An arginine on a strand of the target, a NimA-like FMN-containing flavoprotein from Corynebacterium renale, marks a site where charged and hydrophobic side chains lie close together. The binder is a 112-residue nanobody, numbered sequentially rather than by an antibody scheme. All structures and binding effects here are computed, not measured.

Target sequence: MSEVHAILGNMTTSPITELTRAESLDKLRTLNIGRLVVHRSEDIDIFPINYAVDEESDIYIHTTAGDKLFSLTLNPDVLFEVDDFSTTNAWSVIVRGQAAVVEKQADIAHAESLEMRTWIPTPKDTFVRIQPAEVSGRAFTLQK

Starting binder: EVQLVESGGGLVQAGGSLRLSCVASGIISPFNVLAWYRQPPGNERDWVATILGDASLYADSVKGRFTVSRDNAKNTLYLQMNSLEPEDTATYYCWDHDSKIWGQGTLVTVSS

In silico complex, binder last:
């Protein structure tokens, strides 16, 4: 009764906080698994992936090369999302940016120097770099 | 189980606008990847737009003219189509990647 009335009467207060770009990127640095959305001309693909964020705020992905990455040569525009939910708080960060396979040896060495906590060794490693264009983040208070 | 129902299609003159809706009858997370596709008469289905949260991507052919959006309270995905051209004539389908469900489609016809 009173809780419903208080919610309706206080439309200007929200449990959602918009994060700045810097706050959003800082959230990304706290985790190492996210979702990458890529596009082909007829379809989309979504990959759960391991990532790290470098000092310049570029996002690096360590994965096995293959058909799943072919879309990046045709459609470098990607969406990337990371979230974290606890019992009382949650946040979500969404990045729109340009993705490309890392090919130059110096850039590969840079990517290798980044720690990717849940990295699992593969026979053939490929790095992808995402250069963020748009970054948005939201933090939530999960009210009971 | 999620079911998707598109509406808002119809006949419109070139240069006109239409707003398509796709209503879901199940639980759709705000983090579902939702998309619009279209199939022109006699042609293959083509990707149009994708939305994840508040971020979206568009096919080059519709950038600047089409806007995808969602209303999570209404479980509804929208496609606002402006500056329509005869080449936009197609059956438009919504797609929920997470549930792997297509809608049944809504026909848009743009006359010159």
């Amino acid at each position: 009764m009173s809780e419903v009335h208080a919610i309706l009467g206080n439309m200007t207060t929200s449990p959602i906080t918009e994060l700045t770009r810097a706050e959003s990127l800082d959230k990304l640095r706290t985790l190492n698994i996210g979702r990458l959305v890529v596009h082909r001309s007829e379809d989309i693909d979504i990959f759960p992936i391991n990532y790290a964020v470098d000092e310049e705020s570029d996002i690096y992905i360590h994965t096995t090369a293959g058909d799943k990455l072919f879309s990046l040569t045709l459609n470098p525009d990607v969406l990337f999302e990371v979230d974290d939910f606890s019992t009382t708080n949650a946040w979500s960060v969404i990045v729109r940016g340009q993705a490309a396979v890392v090919e130059k040896q110096a850039d590969i060495a840079h990517a290798e120097s980044l720690e990717m906590r849940t990295w699992i060794p593969t026979p053939k490693d490929t790095f992808v770099r995402i250069q963020p264009a748009e970054v948005s983040g939201r933090a939530f208070t999960l009210q009971k | 189980e999620v079911q998707l129902v598109e509406s808002g299609g119809g006949l419109v003159q070139a240069g006109g606008s239409l707003r398509l809706s796709c209503v879901a009858s199940g639980i759709i997370s705000p983090f579902n990847v939702l998309a619009w596709y279209r199939q022109p008469p006699g042609n293959e289905r083509d990707w149009v737009a994708t939305i994840l949260g508040d971020a979206s991507l568009y096919a080059d052919s519709v950038k600047g003219r089409f806007t995808v959006s969602r209303d999570n309270a209404k479980n509804t995905l929208y496609l606002q189509m402006n500056s329509l051209e005869p080449e936009d004539t197609a059956t438009y389908y919504c797609w929920d990647h997470d549930s792997k469900i297509w809608g049944q489609g809504t026909l848009v016809t743009v006359s010159s």

That arginine, target R35, begins with a salt bridge to binder D98 and a hydrogen bond to the backbone of binder F31. Each mutant carries a swap in the binder and is compared with the parent sequence, the best design so far.

## Glutamate at 55

How is predicted binding affected by A55->E? Very negatively. A55, in CDR2, only grazes target L79 and I94, and the mutant cannot be placed reliably on the target. A longer, charged side chain probably fits poorly beside these hydrophobic residues.

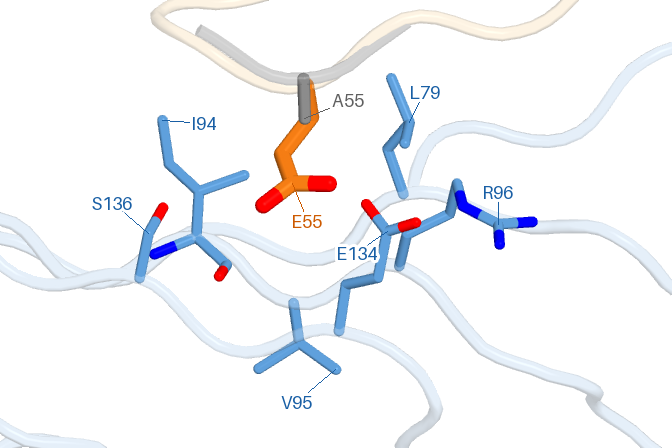
A55->E overlaid on the parent's pose, with the old side chain gray, the new one orange and target residues, including L79 and I94, blue. Here and below, any dashes link polar atoms that lie close in one sampled model; the text goes by what most predictions agree on, which may be fewer bonds.

## Lysine at 52

Imagine a binder that differs from the parent sequence only by L52->K. How would its affinity compare? It is predicted to be far lower. L52, in CDR2, rests against target L79 and E81. Lysine might pair with that glutamate, yet no dependable complex emerges, suggesting that leucine's nonpolar contact matters more.

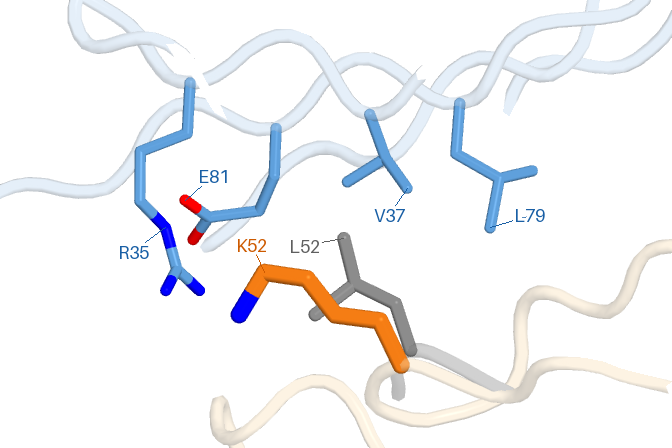
L52->K overlaid on the parent's pose, near target L79 and E81.

## Arginine at 57

Relative to the parent sequence, is the L57->R mutant a tighter or a looser binder? Much looser, by prediction. L57, in CDR2, lies across target D77, V78, L79 and R96. The mutant's placement is uncertain, but arginine may spoil that fit and bring its charge too near target R96.

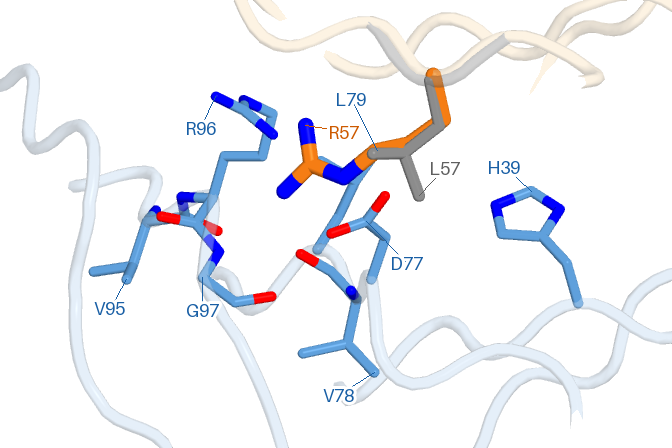
L57->R overlaid on the parent's pose, near target D77, L79 and R96.

## Tyrosine at 56

True or false: S56->Y would cost the binder some binding? True, and the predicted loss is large. S56, in CDR2, only brushes target L79 and R96, and the mutant has no trustworthy bound structure. Such slight contacts do not explain the loss.

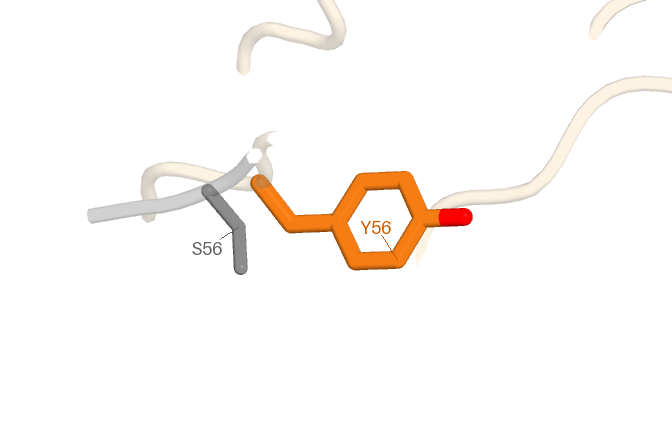
S56->Y, with no target residue close enough to draw.

## Alanine at 57

What does L57->A do to predicted binding? It weakens it severely. Alanine lacks leucine's reach toward target D77, V78, L79 and R96, and the modelled complex becomes unreliable. The position seems to need enough side chain to cover this patch.

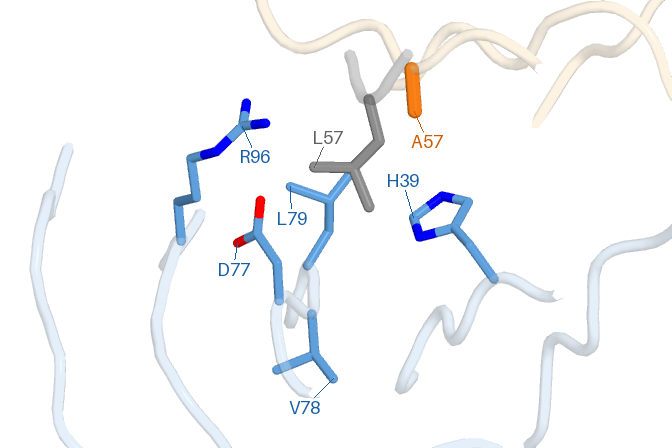
L57->A with target D77, V78, L79 and R96.

## Asparagine at 50

Suppose the only difference from the parent sequence is T50->N. How would affinity compare? Expected affinity is far lower. T50, in CDR2, lightly meets target I44 and L79, while the mutant finds no convincing orientation. Trading threonine's methyl-bearing branch for a polar amide may suit those hydrophobic neighbors badly.

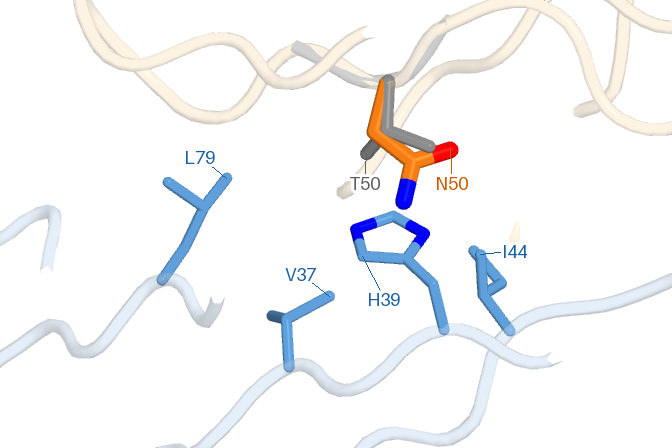
T50->N overlaid on the parent's pose, near target H39, I44 and L79.

## Valine at 31

Does the F31->V mutant bind more tightly or more loosely than the parent sequence? More tightly, as computed. F31, in CDR1, leans on target F85 and S92. Valine instead meets target V4 and E81 and keeps the backbone hydrogen bond to target R35, while binder P30 gains contact with target L8. The smaller side chain plausibly lets the loop settle more comfortably. This mutant becomes the parent sequence.

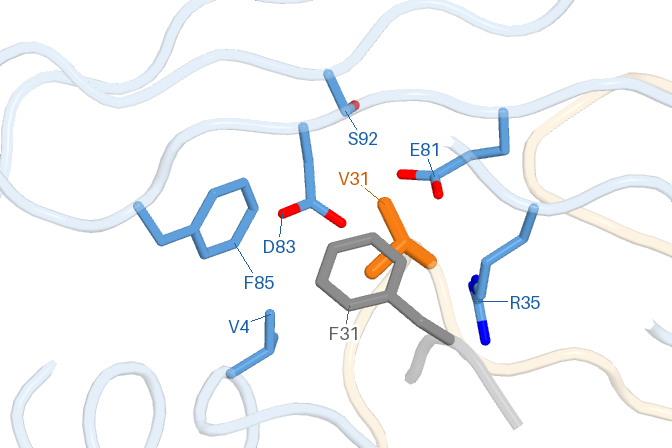
F31->V with target V4, R35, E81, F85 and S92.

## Asparagine at 52

True or false: L52->N would give up some binding? True; predicted binding falls steeply. L52 now contacts target I94 as well as L79 and E81, and the mutant cannot be positioned with confidence. Asparagine is close to leucine in size, so this result and the lysine one suggest a need for hydrophobic character.

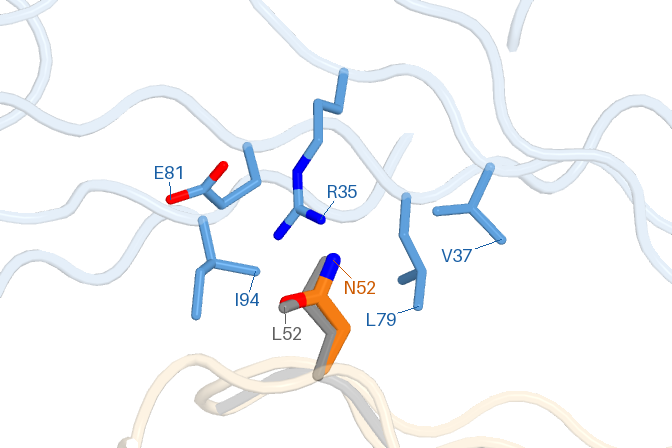
L52->N overlaid on the parent's pose, near target L79, E81 and I94.

## Tyrosine at 54

How does predicted binding respond to D54->Y? It drops sharply. D54, in CDR2, forms a hydrogen bond with target S136 and a salt bridge with target R138. Tyrosine lies against target I94, S136 and R138 and hydrogen-bonds to the S136 backbone, but the salt bridge disappears, as does binder P30's contact with target L8. The ring's added surface apparently cannot make up for them.

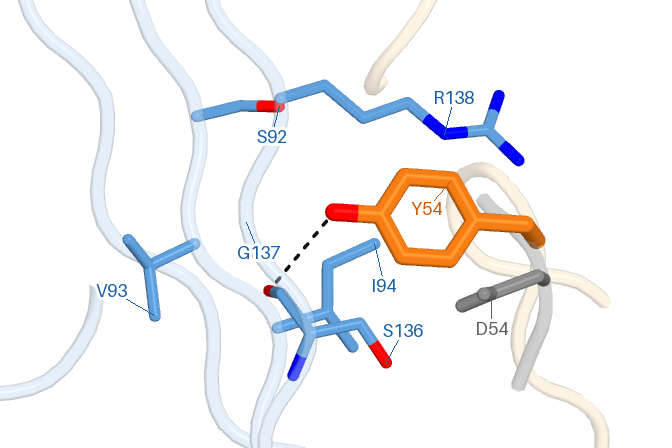
D54->Y with target I94, S136 and R138.

## Tyrosine at 57

Picture the parent sequence with just L57->Y. Where would its affinity stand? Far lower, according to the prediction. Leucine sits against target D77, V78 and L79, whereas tyrosine yields no credible bound arrangement. Given the alanine result, this patch appears to tolerate neither a small side chain nor a bulky ring.

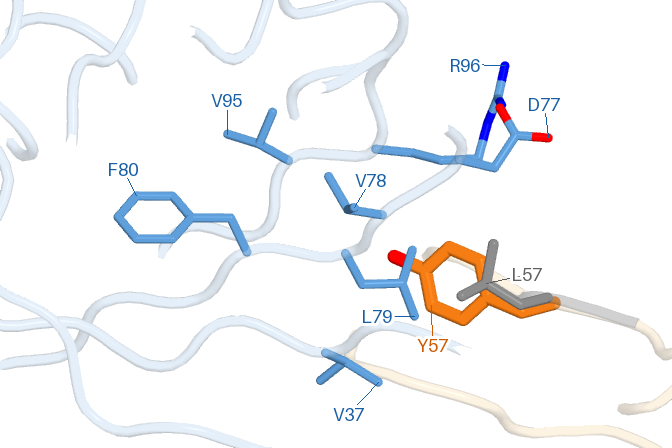
L57->Y overlaid on the parent's pose, near target D77, V78 and L79.

## Valine at 53

Is the G53->V mutant tighter or looser than the parent sequence? It is modelled as far looser. G53, in CDR2, just reaches target I94, and the mutant's position is unresolved. Valine may crowd the target or resist a backbone turn that glycine makes easily.

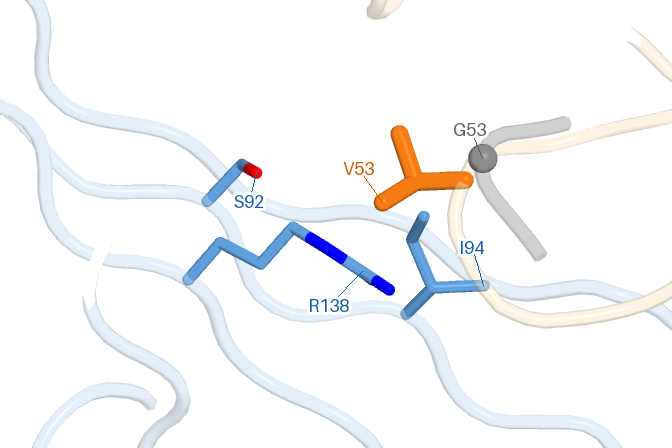
G53->V overlaid on the parent's pose, near target S92, I94 and R138.

## Leucine at 55

True or false: A55->L would weaken binding? True, by a wide predicted margin. Leucine chemically matches target L79 and I94, which alanine only skims, yet no reliable complex results. Since charged and hydrophobic replacements both fare badly, limited room is the likelier cause.

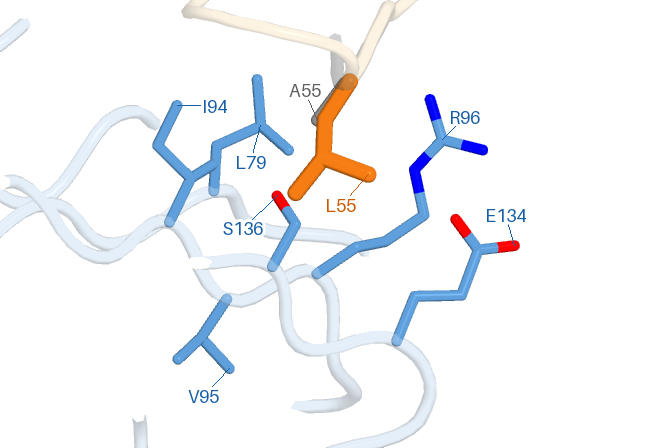
A55->L with target L79, I94 and R96.

## Tryptophan at 33

How is computed binding affected by V33->W? It suffers greatly. V33, in CDR1, nestles against target I46, and the mutant has no well-defined place on the target. Tryptophan is probably too large for the space valine occupies.

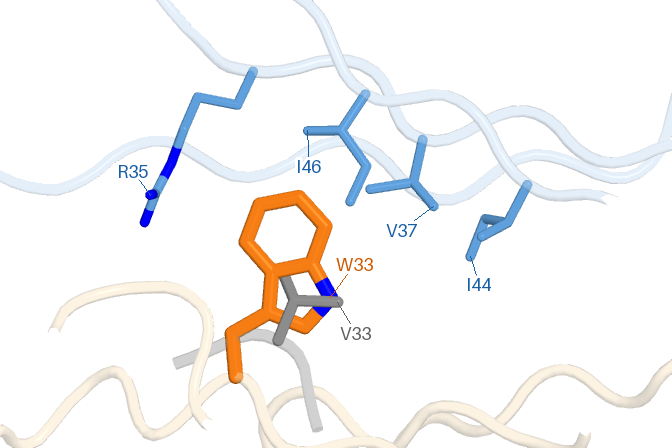
V33->W with target R35, V37, I44 and I46.

## Valine at 97

Imagine changing only H97->V. How would affinity compare with that of the parent sequence? It is predicted to be higher. H97, in CDR3, contacts target I46, whereas valine engages both I44 and I46, plausibly a better match for these aliphatic side chains.

Elsewhere, binder P30 gains contact with target M11, and binder V33 with target V37. In the framework, Y37 shifts its hydrogen bond from target D43 to the backbone of target E42, and W47 loses touch with D43. This swap joins F31->V in the parent sequence.

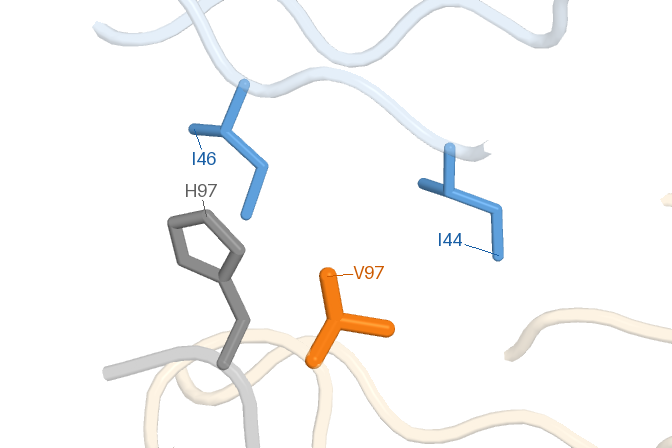
H97->V with target I44 and I46.

## Isoleucine at 57

Next to the parent sequence, is the L57->I mutant tighter or looser? Neither; predicted affinity is about the same. Isoleucine keeps leucine's contacts with target D77, L79 and R96 and adds target H39 and V78, while binder P30 loses target M11. Unlike arginine, alanine and tyrosine, it preserves both size and aliphatic character, which likely explains the tolerance. The parent sequence keeps L57.

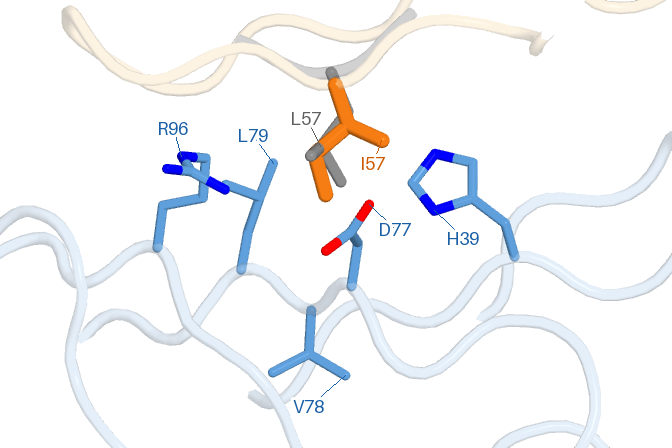
L57->I with target H39, D77, V78, L79 and R96.

## What the target wants

The best design overall carries F31->V + H97->V. It is predicted to bind far better than the start, with a confidently modelled interface.

Final binder: EVQLVESGGGLVQAGGSLRLSCVASGIISPVNVLAWYRQPPGNERDWVATILGDASLYADSVKGRFTVSRDNAKNTLYLQMNSLEPEDTATYYCWDVDSKIWGQGTLVTVSS

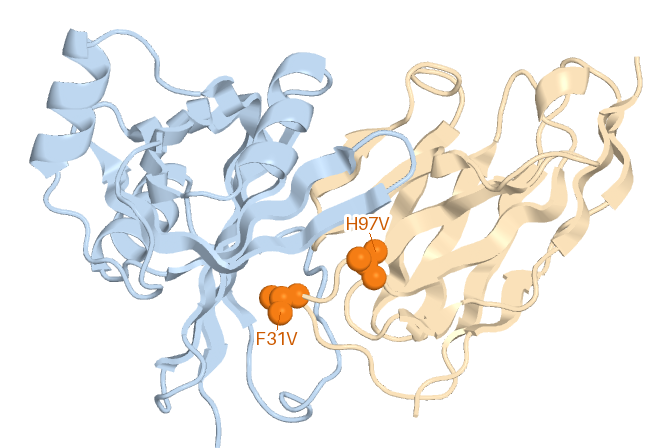
The whole final complex, target pale blue and binder pale orange, with the side chains from F31->V + H97->V as orange spheres.

The predictions favor compact hydrophobic side chains against the target's strands. Binder V33 and V97 together cover target V37, I44 and I46, while binder V31 sits by target E81 with its backbone bonded to R35. Around target L79, they favor leucine at binder position 52 and leucine or isoleucine at 57.

Polar contacts complete the modelled interface. Binder D54 pairs with target R138, and binder T50 now hydrogen-bonds to target H39. Binder D98 pairs with target R35, and framework Y37 and W47 hold the region around target E42 and I44, though no mutant probes these last positions.

The predictions argue against added bulk at binder positions 33, 53, 55 and 56, asparagine at 50, polar or charged residues at 52, and small, charged or aromatic ones at 57. They favor keeping the aspartate at 54 and the shape of CDR2, with valines at 31 and 97.